Scientist: Before any changes, what kind of surface does the binder cover?

Colleague: A mostly greasy one, on the (S)-ureidoglycine aminohydrolase cupin domain-containing protein from a Planctomycetaceae bacterium. Strands and loops there supply several aromatic and aliphatic side chains, with a few polar groups around them. The binder is a nanobody. No one has measured binding here: the structures and the outcomes we discuss are all computed.

Scientist: These are the two chains, each numbered sequentially from its first residue.
Target: MSSVTMIHAYQYDLTDFPISPDLIIEGSPKSRIWIHAQSADKKVTHGVWDCTAGRFSWEYEWDEFAVTLEGGVTITPDDGEPITTSPGSFVYFPMGLKVIWQIDEYVKKSFTLRTPQPLEL
Starting nanobody: QVQLQESGGGLVQAGGSLRLSCAASGSTSAVFTMGWYRQAPGKQRELVAAISINGDTKYANSVKGRFTISRDNAANTVYLQMNSLKPEDTAVYYCNVKVLLQQFTIEHYWGQGTQVTVSS

Folding the sequences together gives this model.
Amino acid sequence: MSSVTMIHAYQYDLTDFPISPDLIIEGSPKSRIWIHAQSADKKVTHGVWDCTAGRFSWEYEWDEFAVTLEGGVTITPDDGEPITTSPGSFVYFPMGLKVIWQIDEYVKKSFTLRTPQPLEL
Amino acid sequence: QVQLQESGGGLVQAGGSLRLSCAASGSTSAVFTMGWYRQAPGKQRELVAAISINGDTKYANSVKGRFTISRDNAANTVYLQMNSLKPEDTAVYYCNVKVLLQQFTIEHYWGQGTQVTVSS
């Protein structure tokens, strides 16, 4: 039986989470991830992610809810106005969204994502 | 690219023990899950045990209580301690590594397999 579990956002060294080179537009952004927990059906996954400076494209194949913990990013959707995040920003990315990420220095966020099928890690 | 080096297989009598190991080398910084699968003649390959970088483990029901998986993250090495071996454990055992990539794409890498034979 499952119980409550907890991490702190800075407690662990995050694991490399390579960005495909064909998505990188400028710089050498390096992202990292720590997956804390999944729902029992594995359709909801949450954890912590960070990334260094760069510019890359991204397409959401899931719904994602994120809270910025450190730094920030300018996110430009294909068909909308850019937004810029800062610590405390709550952001929702609906499935199917295509964006450009512009990170000037660094960003760290919590994420919770929902996939249509179980995400088998 | 991840390369896998397996060791520890062989012939053992029923009730005996073996310890398999598998060292991963190459581009290992994104390795998330390491584990062992097995395939007996005429059967499909099945999961035996897996362990994530977080230490979470999963075991096939047929090996629970007898097999223990562990990993050394610094050495990028996974171990399978197999105790109380039975003839039905006879199979080729394959090391498997999952690398987690952007878009949550999972790349699988497989060892060449090591034979475990349990005689009665």
Which residues meet?

Colleague: On the target, Ile33, Trp34, Ile35, Trp58 and Leu113 lie in strands, while Thr15 to Ser20, Trp62, Thr115 and Leu119 to Leu121 lie in loops. In the starting model, the binder's CDR3 covers much of this, with Phe104 among Phe17, Ile33, Trp62, Phe111, Leu113 and Leu119. CDR1 and CDR2 cover the rest.

Scientist: Take a variant with two substitutions, Ser29→Tyr in CDR1 and Gln103→Ile in CDR3. How does it compare with the start?

Colleague: It is predicted to bind far worse, so the start remains the best design so far. There, binder Ser29 hydrogen-bonds to target Asp16, and the Gln103 side chain bonds to the backbone of Glu59 and rests against Trp62. The variant has no reliable modelled pose, so its new contacts can't be read. Isoleucine's side chain cannot hydrogen-bond, which may contribute, but the two changes are not separated.

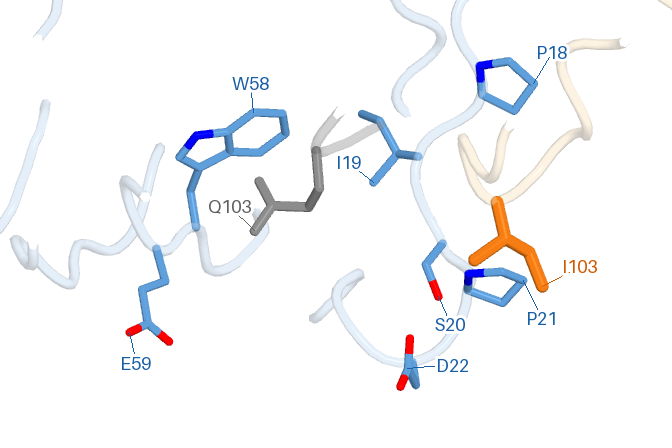
Close-up of Gln103→Ile, laid onto the earlier design's pose, with the old side chain in gray, the new one in orange and target residues, including Trp58 and Glu59, in blue. Dashes in these pictures mark polar contacts in a single prediction; a bond that most other predictions lack is treated as absent in the text.

Scientist: What about Ser29→Val, Asn54→Ala in CDR2 and Phe104→Ile, all together?

Colleague: By the model, this variant is far less likely to bind, and the start is kept. Asn54 lies against target Trp34, and its side chain hydrogen-bonds to the backbone of Ile35; Phe104 fills the greasy pocket I described. Again the model gives no dependable pose. Isoleucine is smaller than phenylalanine and has no ring, so it probably fills that pocket less well, though any of the three could be responsible.

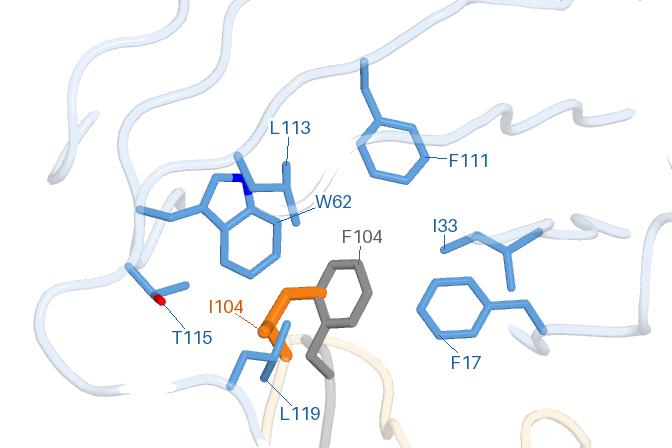
Close-up of Phe104→Ile, with target residues including Phe17, Ile33, Trp62 and Leu113.

Scientist: Now a single substitution at position 54: Asn54→Tyr.

Colleague: It is a better predicted binder, and becomes the best design so far. Tyr54 still packs against Trp34 and still bonds through its side chain to the backbone of Ile35, but now it also packs on Ile35 itself. The larger aromatic side chain likely suits this greasy patch better than the short, polar asparagine. Nearby, binder Ile53 gains contact with Thr15, while Ala30 loses its contact with Asp16.

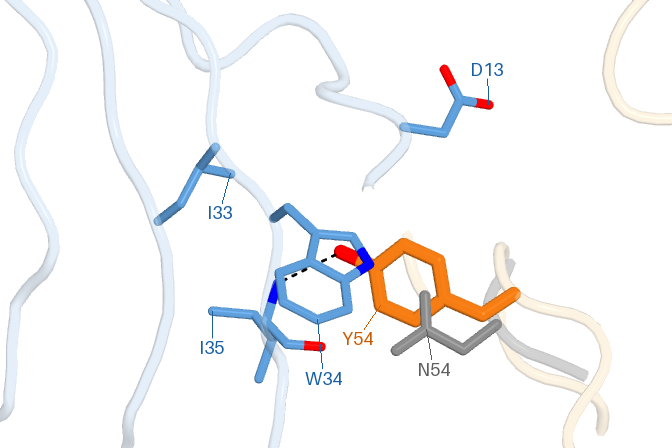
Close-up of Asn54→Tyr, with target residues Asp13, Ile33, Trp34 and Ile35.

Scientist: Keeping Tyr54, consider Thr28→Asp and Ala30→Leu, both in CDR1.

Colleague: The modelled interaction gets stronger, so both substitutions are carried forward. Thr28 had no steady contact with the target, and Asp28 only grazes Pro18. Ala30 packed on Pro18; Leu30 packs on Phe17 instead. The bigger greasy side chain at 30 is a plausible source of the gain, but the pair was not split. Elsewhere Leu100 gains Leu119, while Gln103 loses its packing on Trp62 and Phe104 loses Phe111.

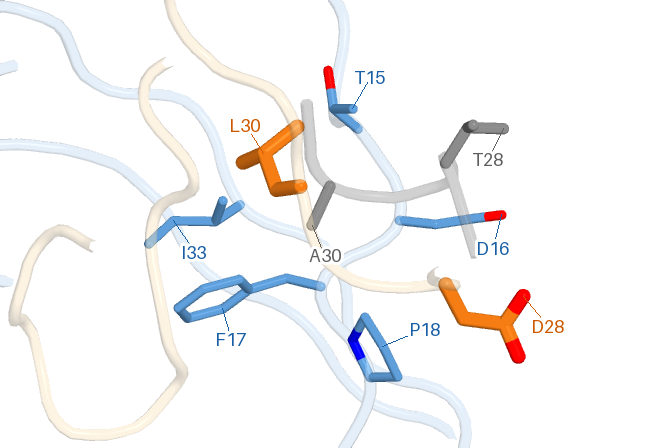
Close-up of Ala30→Leu and Thr28→Asp, with target residues including Phe17, Pro18 and Ile33.

Scientist: Back to position 54, with Tyr54→His alone.

Colleague: This one is predicted to bind far worse, so Tyr54 stays. Because nothing else changes, the loss belongs to this substitution. Tyrosine packs on Trp34 and Ile35 and bonds to the Ile35 backbone; with histidine, no trustworthy pose emerges. Histidine keeps a ring, but a smaller and more polar one, which is probably a poorer match for tryptophan and isoleucine.

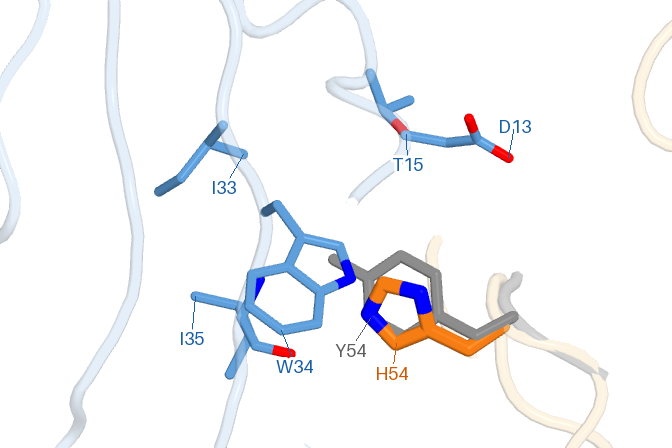
Close-up of Tyr54→His, laid onto the earlier design's pose, with target residues including Trp34 and Ile35.

Scientist: And Leu30→His, Phe32→Pro and Phe104→Gln as a set?

Colleague: The set is a far poorer predicted binder and is dropped. It replaces three greasy contacts: Leu30 on Phe17, Phe32 on Ile35 and Leu121, and Phe104 on Phe17, Ile33, Trp62, Leu113 and Leu119. The modelled pose is too uncertain to show what replaces them. Glutamine's polar amide is likely out of place in the pocket around Phe104, but the set cannot show how much each change costs.

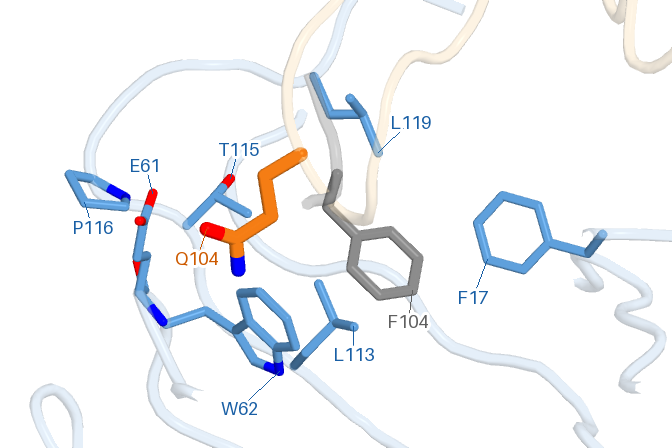
Close-up of Phe104→Gln, laid onto the earlier design's pose, with target residues including Phe17, Trp62, Leu113 and Leu119.

Scientist: Next, three substitutions to small residues: Ser29→Gly, Gln102→Ser and Gln103→Ser.

Colleague: The model favors this variant as a better binder, and it becomes the best design so far. The contacts do not explain why. Gln102 gives up its side-chain hydrogen bond to the Ser20 backbone and its packing on Ser20; Ser102 keeps Trp58 and adds Phe17. Ser103 only brushes Trp62, much as Gln103 had brushed Glu61 and Trp62. Gly29 lightly touches Pro18, and Phe104 loses Leu119. Which of the three helps is unknown.

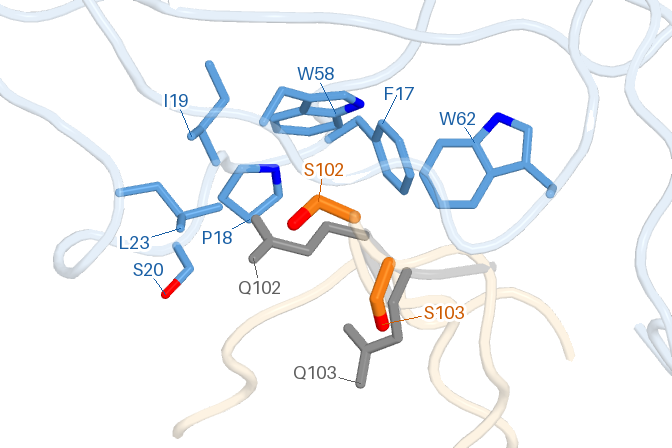
Close-up of Gln102→Ser and Gln103→Ser, with target residues including Phe17, Trp58 and Trp62.

Scientist: Then Lys98→Arg, Thr105→Asn and Ile106→Val, all in CDR3.

Colleague: The predicted binding is about the same, so the best design so far is unchanged. Lys98 uses its side chain to bond to the backbones of Glu120 and Leu121, and packs on Leu121. Arg98 keeps both Leu121 contacts but loses the Glu120 bond and sits near the target's Lys42, a like charge. Asn105 adds a faint touch on Glu61 to the one on Leu119. Val106 keeps Leu119 and Glu120 but not Leu121. Arginine and valine resemble the residues they replace, which may be why so little changes.

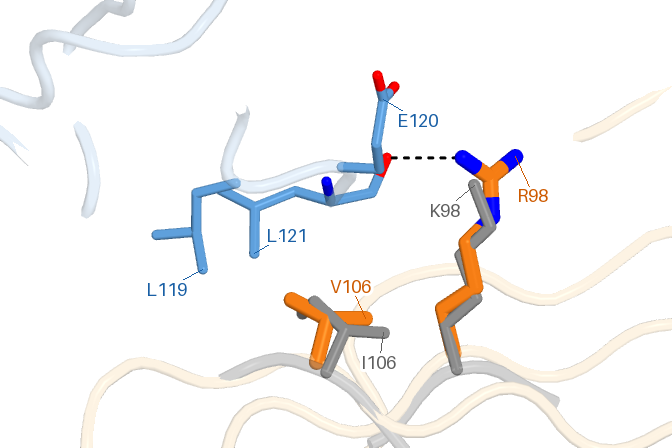
Close-up of Ile106→Val and Lys98→Arg, with target residues Leu119, Glu120 and Leu121.

Scientist: What of Ser103→Asp, Phe104→Tyr and Thr105→Leu?

Colleague: By the model, this variant is much less likely to bind, and it is not kept. Phe104 had packed on Phe17, Ile33, Trp62 and Leu113. Tyr104 keeps only Trp62 of these, adding Trp58, Glu61 and a side-chain bond to the Glu59 backbone. Its polar hydroxyl probably favors these more polar surroundings over the greasy pocket. Asp103 makes only slight contacts, and Leu105 has no steady one. Contacts made by Tyr54, Lys98 and Ser102 thin out too, so the blame can't be assigned to one change.

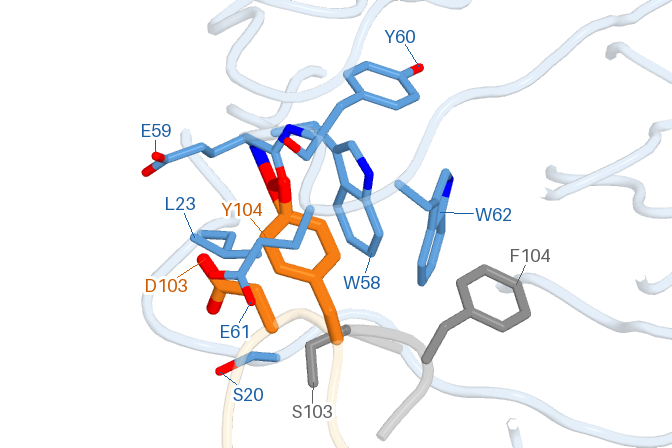
Close-up of Phe104→Tyr and Ser103→Asp, with target residues including Trp58, Glu59, Glu61 and Trp62.

Scientist: How about Lys98→Arg with Ile106→Val, leaving Thr105 alone?

Colleague: There is essentially no change in predicted binding, and the pair is not adopted. Arg98 retains its bond to the Leu121 backbone and its packing there, without the Glu120 bond. Val106 again gives up only Leu121. Both swaps preserve the basic character of the side chain, positive at 98 and greasy at 106, which fits a neutral result.

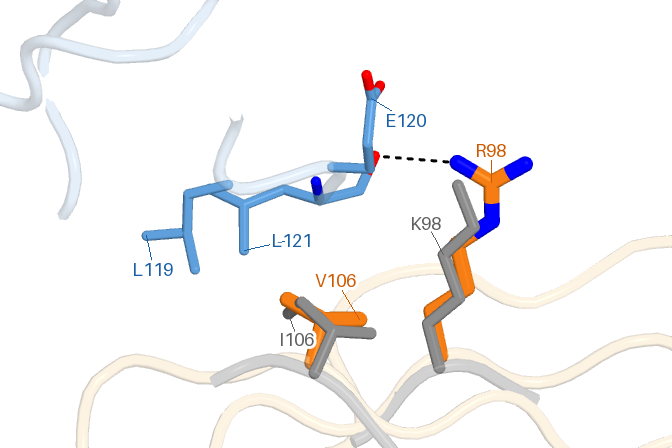
Close-up of Ile106→Val and Lys98→Arg, with target residues Leu119, Glu120 and Leu121.

Scientist: And Lys98→Arg entirely on its own?

Colleague: It ranks level with the best design so far, which stays as it was. Arg98 makes the same Leu121 contacts and misses the same Glu120 bond. Leu30 gains Thr15 while Ser102 loses Phe17. The shared positive charge may be what matters most at 98. Since adding Val106 to Arg98 also left the prediction level, valine appears to cost little there.

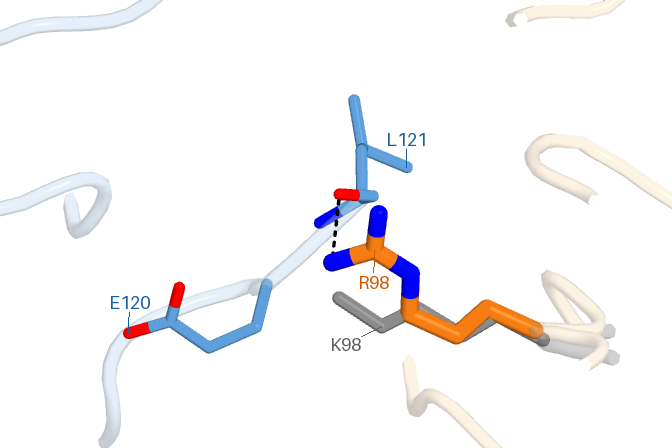
Close-up of Lys98→Arg, with target residues Glu120 and Leu121.

Scientist: Consider Tyr54→Val combined with Ser103→Trp.

Colleague: The modelled interaction gets far weaker, so the variant is set aside. Trp103 actually gains a lot, packing on Phe17, Ile33, Trp58, Trp62, Leu113 and Leu119. But the whole pose shifts: Val54 touches Ala37 rather than Trp34 and Ile35, Phe32 loses Ile35, and Lys98 loses its Leu121 contacts. A bulky tryptophan in place of serine may force that shift, though losing Tyr54 could matter as much.

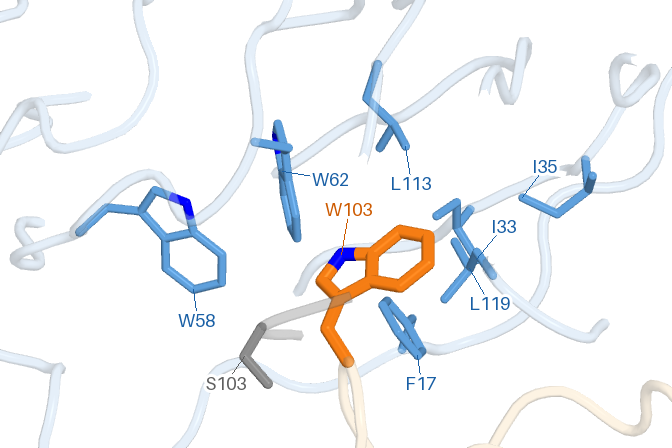
Close-up of Ser103→Trp, with target residues including Phe17, Trp58, Trp62 and Leu113.

Scientist: Now Tyr54→Asp, Leu100→His and Phe104→Tyr together.

Colleague: That is a far poorer predicted binder, and the best design so far stands. Tyr54 loses its place on Trp34 and Ile35, Leu100 its packing on Phe17, Leu119 and Leu121, and Phe104 its pocket. No pose is predicted with confidence. Aspartate's negative charge is probably ill suited to the greasy patch under position 54, but the three effects remain tangled.

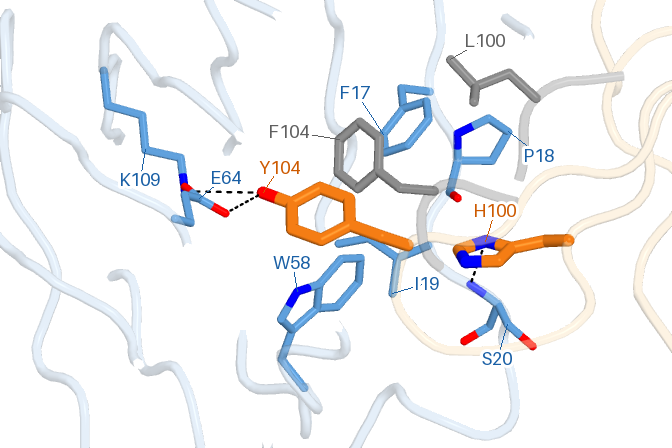
Close-up of Phe104→Tyr and Leu100→His, with target residues including Phe17, Pro18 and Trp58.

Scientist: What happens with Phe32→Leu and Ser102→Met?

Colleague: It is predicted to bind far worse and is not carried forward. Leu32 keeps Leu121 but loses Ile35. Met102 gains Pro18 and Ile19 while holding Phe17 and Trp58, so local contact increases. Yet Tyr54 loses both Trp34 and Ile35, and Leu100 loses Phe17. The larger methionine may disturb its neighbors, but the loss of the ring at 32 could equally be involved.

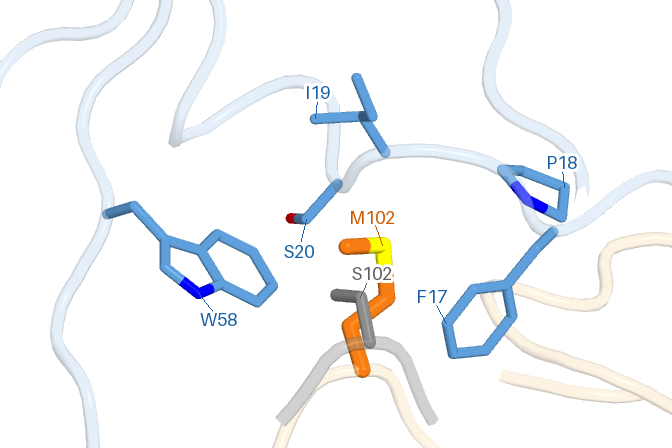
Close-up of Ser102→Met, with target residues including Phe17, Pro18, Ile19 and Trp58.

Scientist: And Gly29→Ile with Leu30→Phe?

Colleague: This variant is far less likely to bind, by the model, so Gly29 and Leu30 remain. The contacts don't show why: Phe30 packs on Thr15, Phe17 and Ile33, where Leu30 made only light touches. Ile29 loses glycine's slight contact with Pro18. Added bulk at these neighboring positions may be hard to accommodate, but neither change was tried alone.

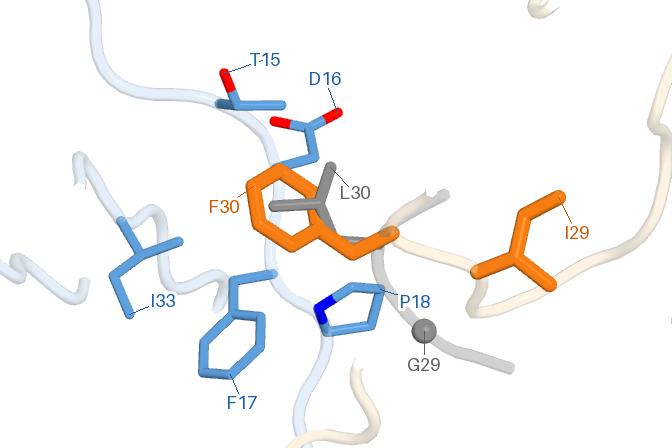
Close-up of Leu30→Phe and Gly29→Ile, with target residues including Thr15, Phe17, Pro18 and Ile33.

Scientist: Which design comes out on top overall?

Colleague: The one carrying Asp28, Gly29, Leu30, Tyr54, Ser102 and Ser103. It is predicted to bind far better than the start.
Final nanobody: QVQLQESGGGLVQAGGSLRLSCAASGSDGLVFTMGWYRQAPGKQRELVAAISIYGDTKYANSVKGRFTISRDNAANTVYLQMNSLKPEDTAVYYCNVKVLLSSFTIEHYWGQGTQVTVSS

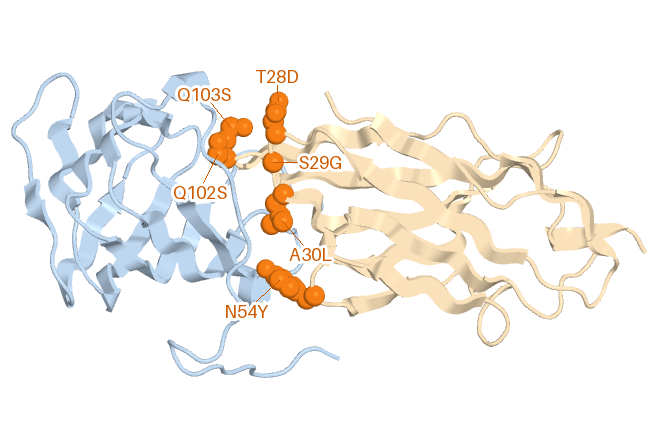
The whole final complex, with the target in pale blue, the binder in pale orange and the side chains that differ from the start as orange spheres.

Scientist: So what does this target want from a binder?

Colleague: The clearest lesson is at position 54. The predictions favor tyrosine against Trp34 and Ile35: it beats asparagine, and histidine alone undoes the gain. Valine, alanine and aspartate appear only in losing combinations.

In CDR3, they favor keeping Phe104 in the pocket of Phe17, Ile33, Trp62 and Leu113; isoleucine, glutamine and tyrosine all sit in losing sets. Leu100 and, in CDR1, Phe32 also provide greasy contacts worth keeping, though their replacements were never tested alone. Leu30 arrived in a winning pair, while histidine and phenylalanine there came in losing groups.

Small residues at 29, 102 and 103 belong to the best design, though their separate effects are unknown; bulkier ones at 29 and 102, and isoleucine, tryptophan or charged aspartate at 103, came with losses. Position 98 accepts lysine or arginine, and 106 seems to accept isoleucine or valine. What to avoid, then, is polarity or charge facing the greasy patches, and extra bulk that adds contacts locally while the rest of the interface loses its hold.